# Designing a minibinder against a DUF2489 domain-containing protein

The target, a DUF2489 domain-containing protein from Pseudomonadota, or possibly one domain of it: MDKPDWVTNEASWIKTCKKVVARARDLEENRIGVIVCAREMCKLAFWLRAEDDQDFKVFRDIDSDSAHLPAGQERQRWAQSALQREDVKIAEVENAWHSAAIKAAQSLKQKYESHEKHT

The starting binder, 90 residues long: MAEISKEQLEFYKKEVEEIKKEAEENGVDVTDPGVLFFLAKALFGLSPDLSPAEIVKLLAELVKELSDEDIEKVVKSLYKENSEYFKEDN

In silico complex, binder last:
Amino acid sequence: MDKPDWVTNEASWIKTCKKVVARARDLEENRIGVIVCAREMCKLAFWLRAEDDQDFKVFRDIDSDSAHLPAGQERQRWAQSALQREDVKIAEVENAWHSAAIKAAQSLKQKYESHEKHT
Amino acid sequence: MAEISKEQLEFYKKEVEEIKKEAEENGVDVTDPGVLFFLAKALFGLSPDLSPAEIVKLLAELVKELSDEDIEKVVKSLYKENSEYFKEDN
Repeated sequence: MDKPDWVTNEASWIKTCKKVVARARDLEENRIGVIVCAREMCKLAFWLRAEDDQDFKVFRDIDSDSAHLPAGQERQRWAQSALQREDVKIAEVENAWHSAAIKAAQSLKQKYESHEKHT
Repeated sequence: MAEISKEQLEFYKKEVEEIKKEAEENGVDVTDPGVLFFLAKALFGLSPDLSPAEIVKLLAELVKELSDEDIEKVVKSLYKENSEYFKEDN
């Protein structure tokens, strides 16, 4: 994707685009879960002014279903008994959204890695 | 929750600073409602026992740039997202 006109700092924009690609690869390679990926993608969409993109909207829908679930680093601060109860819910969300999340991640990866081919 | 541990406070502070850093890198003011929303979500997700009022108090301690108006915006955003959490008859 070529640099939008609203970008005032090209290096920061490129870094953010590369983060989209990296998080998409992290999901595809099972380094992160769907919920964690969705949280990151929502933030990246906000930075990129791309919240209306249909692939980012998939991750926003996932995040709406799961923002309260202890899927990320916050697990370190949760009681073990609470995590045991919540892990059932986490697995349900992960399983329900996995196919849609992978498809959206692959589309975003293709869309945002094109800048690496333009110098 | 009347008090949070020193370890929890340091962890929350680190998360808040990371989001502030990313906002600055992307040309977004830390007081932007969208940024405040992500800050509040980070704190809310990190501690399920904190009320929205406690989250606002914690944000006020961690983000010195916040005005009273900014704090009100955060509370309203949390209320809209978690309306059952703010049930008036409970």

The site is largely helical. The binder's first helix lies against target W47 and reaches K15, T16, K19 and K43. Its second helix runs from target F46 and W47 toward D63, E74 and W78.

Every structure and every verdict on binding here is computed, not measured. Each mutant is built on the running best, initially the starting binder, and compared with it.

## 1. N26->Q

Q: Binder N26, in helix 1, hydrogen-bonds to target T16, rests against W47 and makes a backbone hydrogen bond to R49. Does N26->Q help or harm binding?

A: It harms predicted binding, so N26 stays. No reliable complex emerges. Glutamine offers the same amide on a longer arm, which may overshoot its partner.

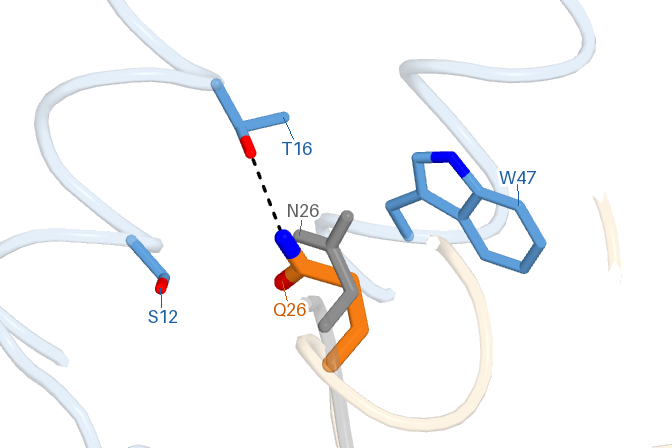
N26->Q beside target S12, T16 and W47, with the old side chain gray, the new one orange and target residues blue. Only one of the repeated predictions is pictured each time, with dashes for its possible hydrogen bonds; the text counts only contacts that most of the models share.

## 2. F38->L/G45->S

Q: In binder helix 2, F38 lies against target C42, K43 and F46, while G45 makes a backbone hydrogen bond to target W78. Would F38->L/G45->S make binding worse or better?

A: Better, by prediction, and this becomes the running best. L38 meets target K43, F46 and W47, and S45 hydrogen-bonds to the backbone of target A67. Binder F44 also gains contact with A67, and binder D49 forms a salt bridge with target R77. Leucine may fit the aromatic patch better while serine adds a hydroxyl, but their contributions cannot be separated.

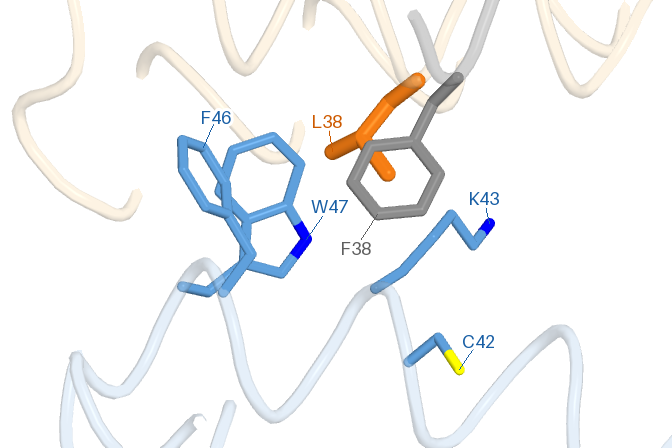
F38->L among target C42, K43, F46 and W47.

## 3. Y12->Q/S45->M/S47->F

Q: Binder Y12, in helix 1, hydrogen-bonds to target R77, and S45 to the target's A67 backbone. Binder loop residue S47 has no steady partner. What would you expect Y12->Q/S45->M/S47->F to do to binding?

A: Probably weaken it greatly, as the prediction finds no dependable placement. Methionine cannot replace serine's hydrogen bond, and the bulk added at 45 and 47 may crowd the target loop.

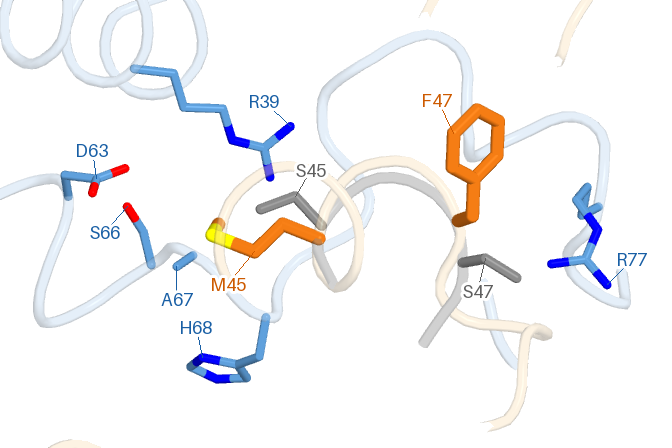
S45->M/S47->F laid onto the earlier pose, near target R39, D63, A67, H68 and R77.

## 4. N82->H

Q: Binder N82, in helix 4, has no lasting contact with the target. Does N82->H help or harm?

A: Neither, really: predicted binding is about the same, and the mutation is not kept. H82 only brushes target S64 and A67, which may explain the indifference, although binder L46 gains a backbone hydrogen bond to target R77.

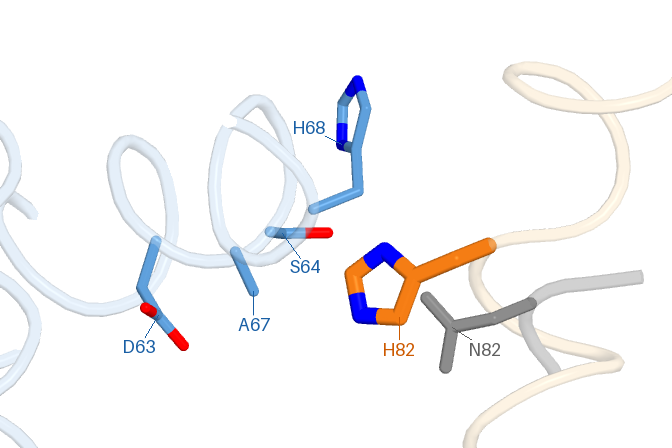
N82->H near target D63, S64, A67 and H68.

## 5. F11->A/E22->S/L38->G

Q: In binder helix 1, F11 grazes target Q73 and Q76, while E22 forms salt bridges with target K19 and K43 and both touches and hydrogen-bonds to W47. Binder L38 covers target K43, F46 and W47. Would F11->A/E22->S/L38->G bind worse or better?

A: Far worse, as modelled, with no trustworthy complex. Every mutation shortens a side chain, probably sacrificing both charge pairing and nonpolar contact. Glycine may also loosen helix 2.

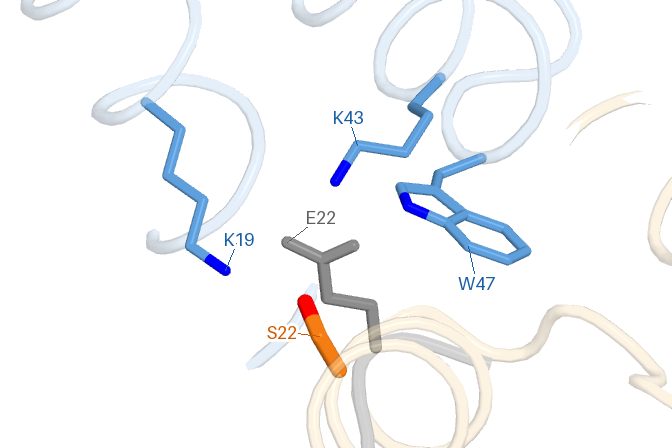
E22->S laid onto the earlier pose, with target K19, K43 and W47.

## 6. A2->S/Q8->L/F11->M

Q: Binder A2, in the opening loop, has no steady partner. In helix 1, Q8 leans on target R77 and F11 skims target Q73 and Q76. What, if anything, should A2->S/Q8->L/F11->M do to binding?

A: It is predicted to strengthen it, and all three mutations carry forward. L8 still meets R77, and M11 settles against Q73. Binder L46 gains a backbone hydrogen bond to R77, while binder D49 loses its salt bridge there. Flexible methionine may fit this edge better than a rigid ring, though it is not tested alone.

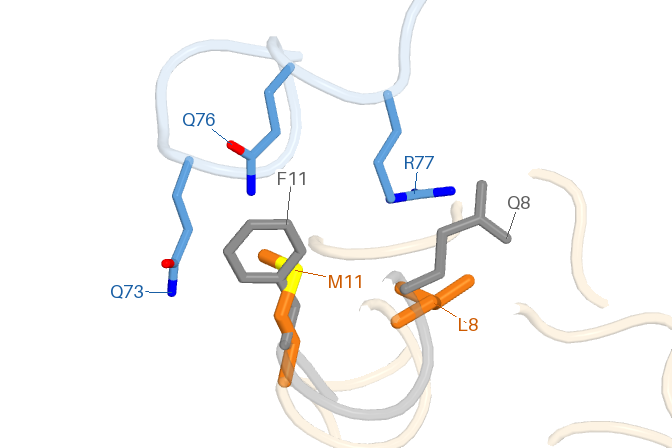
Q8->L/F11->M beside target Q73, Q76 and R77.

## 7. E25->G/L38->Q/Y85->L

Q: Binder E25, in helix 1, lightly contacts target N9, S12 and K15. L38 sits on target K43, F46 and W47, and Y85, in helix 4, grazes target S64. Does E25->G/L38->Q/Y85->L help or harm?

A: It harms predicted binding severely, leaving the binder's position uncertain. A polar amide is probably a poor substitute for leucine against aromatic rings, but the other mutations may share the blame.

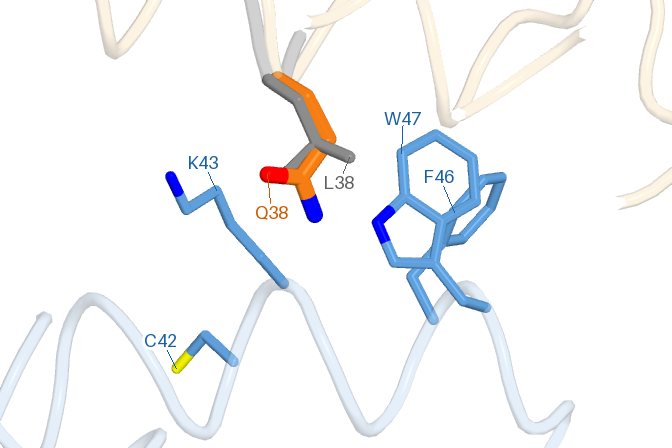
L38->Q among target C42, K43, F46 and W47.

## 8. K41->N/P48->V

Q: Binder K41, in helix 2, forms a salt bridge with target D63, and loop residue P48 rests on target W78. Would K41->N/P48->V make binding worse or better?

A: Much worse, according to the prediction, and no convincing complex forms. Asparagine is short and neutral, so it cannot keep the salt bridge, and removing proline may relax the loop. Either could matter.

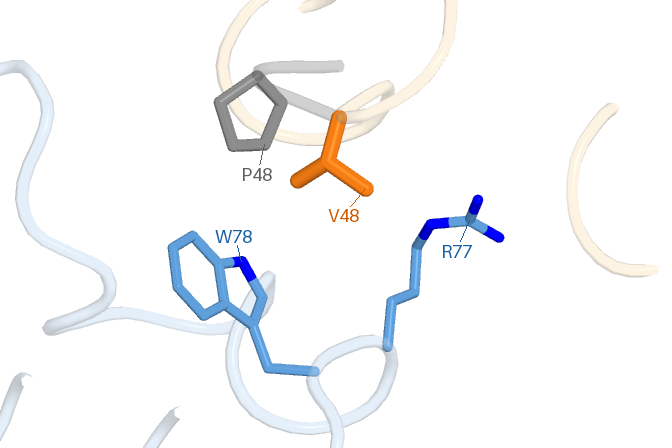
P48->V next to target R77 and W78.

## 9. E15->M/E22->L

Q: In binder helix 1, E15 hydrogen-bonds to target Q73, and E22 pairs with target K19 and K43 while touching W47. What would you expect of E15->M/E22->L?

A: Predicted binding weakens sharply, with no settled pose. Nonpolar side chains can replace neither hydrogen bonds nor salt bridges, so the target's lysines and glutamine are probably left short of partners.

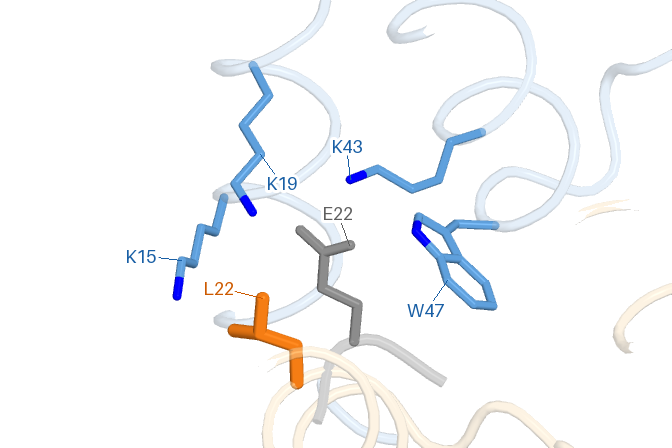
E22->L laid onto the earlier pose, with target K15, K19, K43 and W47.

## 10. P48->L

Q: Binder P48 sets its ring against target W78 from the loop after helix 2. Does P48->L help or harm?

A: It harms computed binding, and proline stays. L48 reaches target H68, E74 and W78, but binder M11 loses target Q73. Touching more residues is no guarantee: proline's restricted backbone may be worth more than leucine's reach.

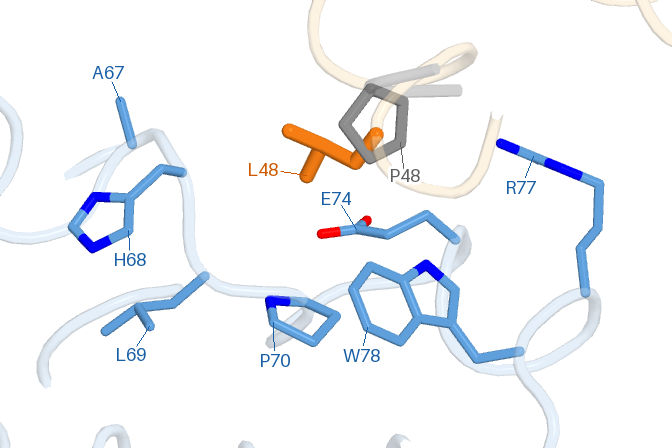
P48->L near target H68, P70, E74, R77 and W78.

## 11. A23->I/S45->Y

Q: Binder A23, in helix 1, sits against target W47, while S45 in the current model only skims target R39, A67 and E74. Would A23->I/S45->Y bind worse or better?

A: Far worse in the prediction, which cannot place the binder reliably. Both positions may lack room. That reading fits the earlier mutant carrying M45, although neither enlargement at 45 comes alone.

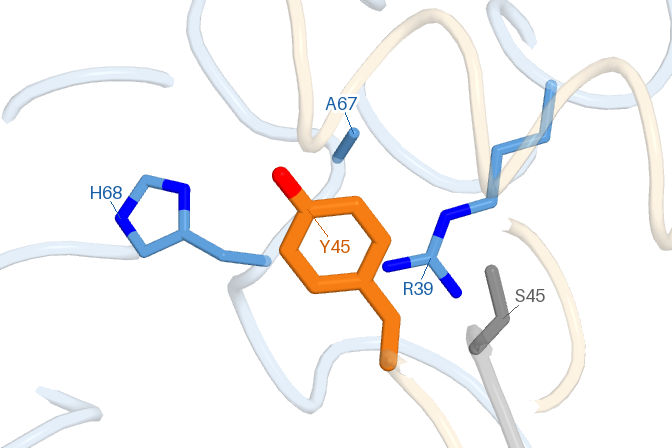
S45->Y laid onto the earlier pose, near target R39, A67 and H68.

## 12. I19->A/Y85->F

Q: Binder I19, in helix 1, contacts target W47, and Y85 just reaches target S64. What should I19->A/Y85->F do to binding?

A: It is expected to weaken it greatly, and no credible complex appears. Alanine probably leaves a gap beside W47, and losing the tyrosine hydroxyl may add to the cost.

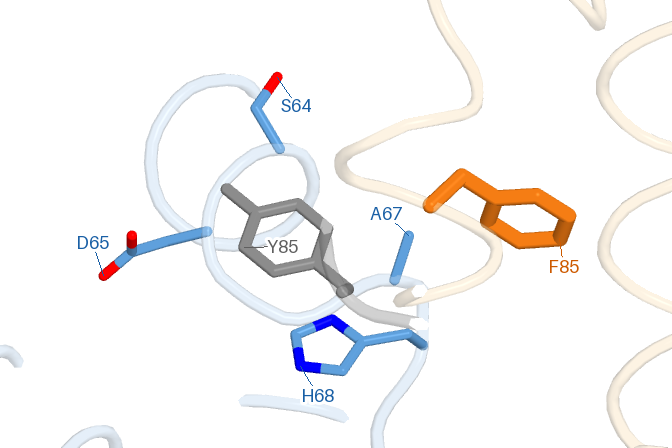
Y85->F laid onto the earlier pose, beside target S64, D65, A67 and H68.

## 13. N82->H

Q: Binder N82 has no steady target partner in the running best. Does N82->H help or harm here?

A: It helps predicted binding greatly, giving a new running best. H82 hydrogen-bonds to target R60, which plausibly secures helix 4. In mutant 4 the same mutation makes little difference, and the backgrounds differ only by A2->S/Q8->L/F11->M. The contacts do not explain why that matters; a shifted pose or variation between predictions could contribute.

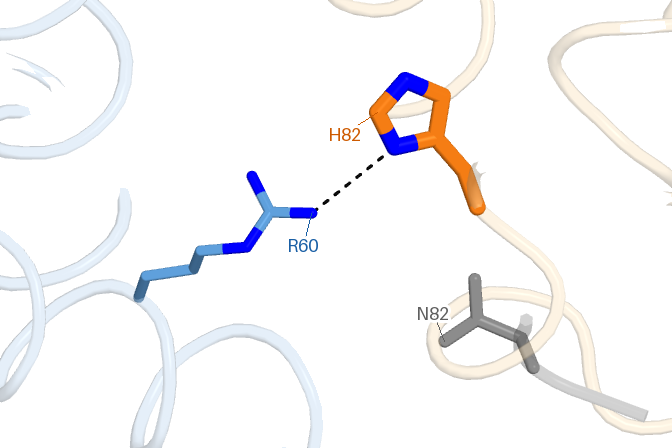
N82->H with target R60, the old binder laid onto the new pose.

## 14. F37->E

Q: Binder F37, in helix 2, makes no consistent target contact. Would F37->E make binding worse or better?

A: Much worse, as computed. E37 finds no partner either. Binder E22 gains packing against target K43, but S45 loses its hydrogen bond to target A67, P48 leaves target W78, and Y85 loses a hydrogen bond to target D63. Such scattered losses suggest that phenylalanine supports the binder's own fold.

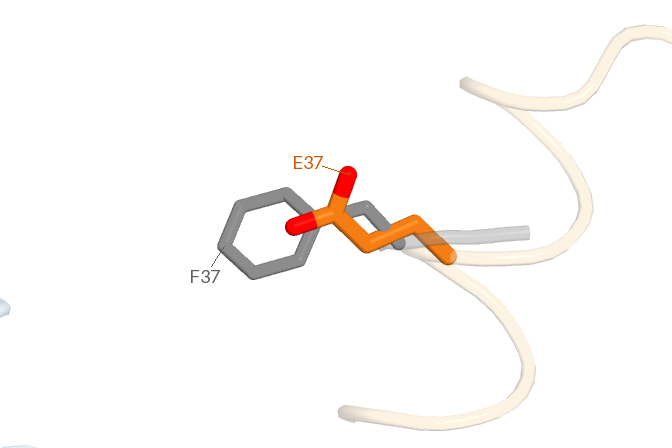
F37->E, with no target residue close enough to draw.

## 15. L8->M/Y85->W

Q: Binder L8 lies along target R77. Y85 now hydrogen-bonds to target D63 and rests against D63, S64 and A67. What would you expect L8->M/Y85->W to do?

A: Weaken predicted binding, by a wide margin. M8 has no steady contact, and W85 merely brushes target S64, A67 and H68. Binder M11, V28 and L46 lose target Q73, F46 and E74, respectively. Tryptophan is larger and lacks the hydroxyl, so it may unseat the binder, though M8 could contribute.

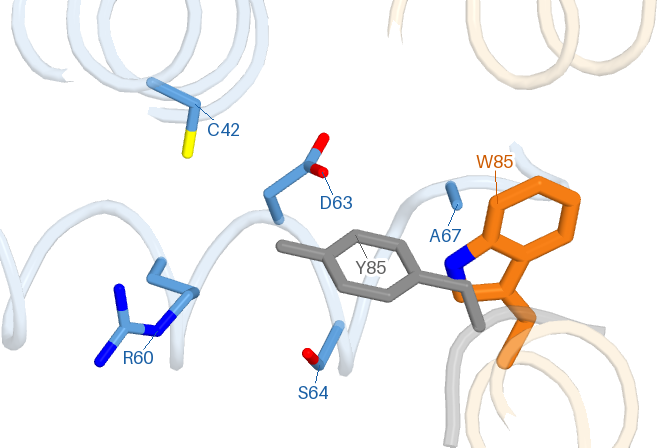
Y85->W near target R60, D63, S64 and A67.

## 16. N26->M/E54->L

Q: Binder N26 hydrogen-bonds to target T16 and touches W47. E54, in binder helix 3, has no regular target partner. Does N26->M/E54->L help or harm?

A: It harms modelled binding badly. M26 spreads across target W6, S12, W13, T16 and W47, with a backbone hydrogen bond to R49, while L54 stays unengaged. Binder M11, F44 and P48 lose target Q73, A67 and H68, respectively. Methionine gives up the T16 hydrogen bond, and its length may pry the rest of the interface away.

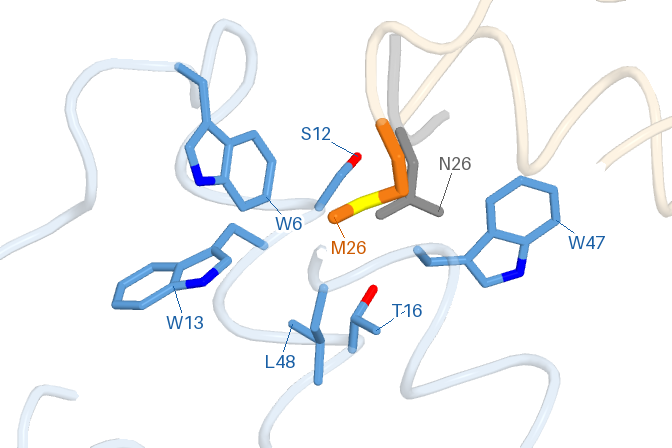
N26->M among target W6, S12, W13, T16 and W47.

## 17. N26->M/D49->L/D68->E

Q: Binder N26 engages target T16 and W47, whereas binder D49, in a loop, and D68, in helix 4, have no steady contacts. Would N26->M/D49->L/D68->E bind worse or better?

A: Far worse, by prediction. M26 repeats its contacts from mutant 16, L49 reaches target W78, and E68 finds no partner. Binder E25 loses its backbone hydrogen bond to target S12, P48 leaves target H68, and Y85 loses its hydrogen bond to target D63. The shared methionine is the likeliest cause, consistent with the longer glutamine also faring poorly at 26.

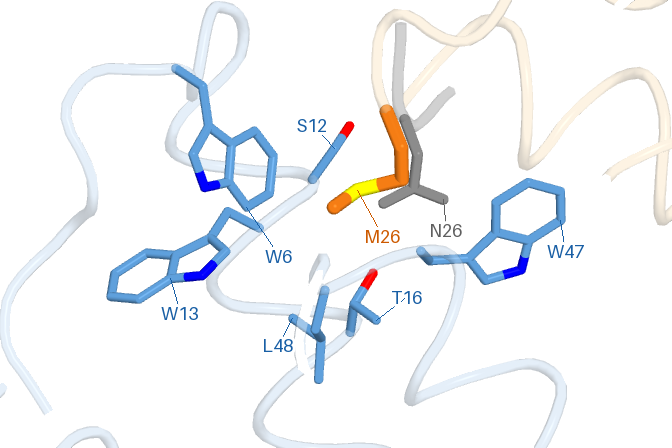
N26->M beside target W6, W13, T16, W47 and L48.

## What this target wants from a binder

The overall best is mutant 13, which carries A2->S/Q8->L/F11->M/F38->L/G45->S/N82->H and is predicted to bind far better than the start, with a confidently modelled interface.

Its sequence: MSEISKELLEMYKKEVEEIKKEAEENGVDVTDPGVLFLLAKALFSLSPDLSPAEIVKLLAELVKELSDEDIEKVVKSLYKEHSEYFKEDN

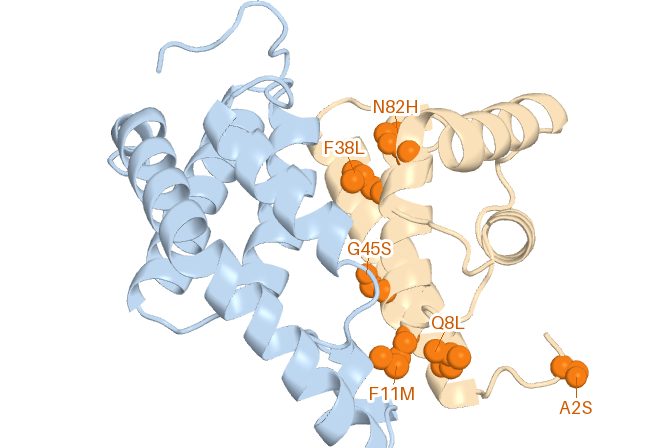
The final complex, with the target pale blue, the binder pale orange and side chains that differ from the start as orange spheres.

The predictions favor a close-fitting nonpolar cluster around target F46 and W47, supplied by binder I19, A23, V28, V35 and L38. Around it they favor matched polar partners: binder E22 and E25 for target K43 and K15, the short amide of N26 for target T16, and K41 for target D63. On binder helix 4, H82 and E84 engage target R60, while Y85 hydrogen-bonds to target D63.

Along the target's loops, the favored design has F44 and a small hydrogen-bonding S45 at target A67, and a rigid P48 against target H68 and W78. Binder L8, M11, E15, L46 and S47 cover the edge formed by target Q73, E74 and R77.

The single mutations argue against lengthening binder N26, trading P48 for leucine or putting a charge at F37, even though it lies outside the interface. The combined mutations argue, less specifically, against bulk at 23 and 45, shrinking 19 or 38, making 38 polar, neutralizing 22 or 41, and replacing Y85. Extra nonpolar contact is not predicted to pay when it comes at the expense of the existing fit.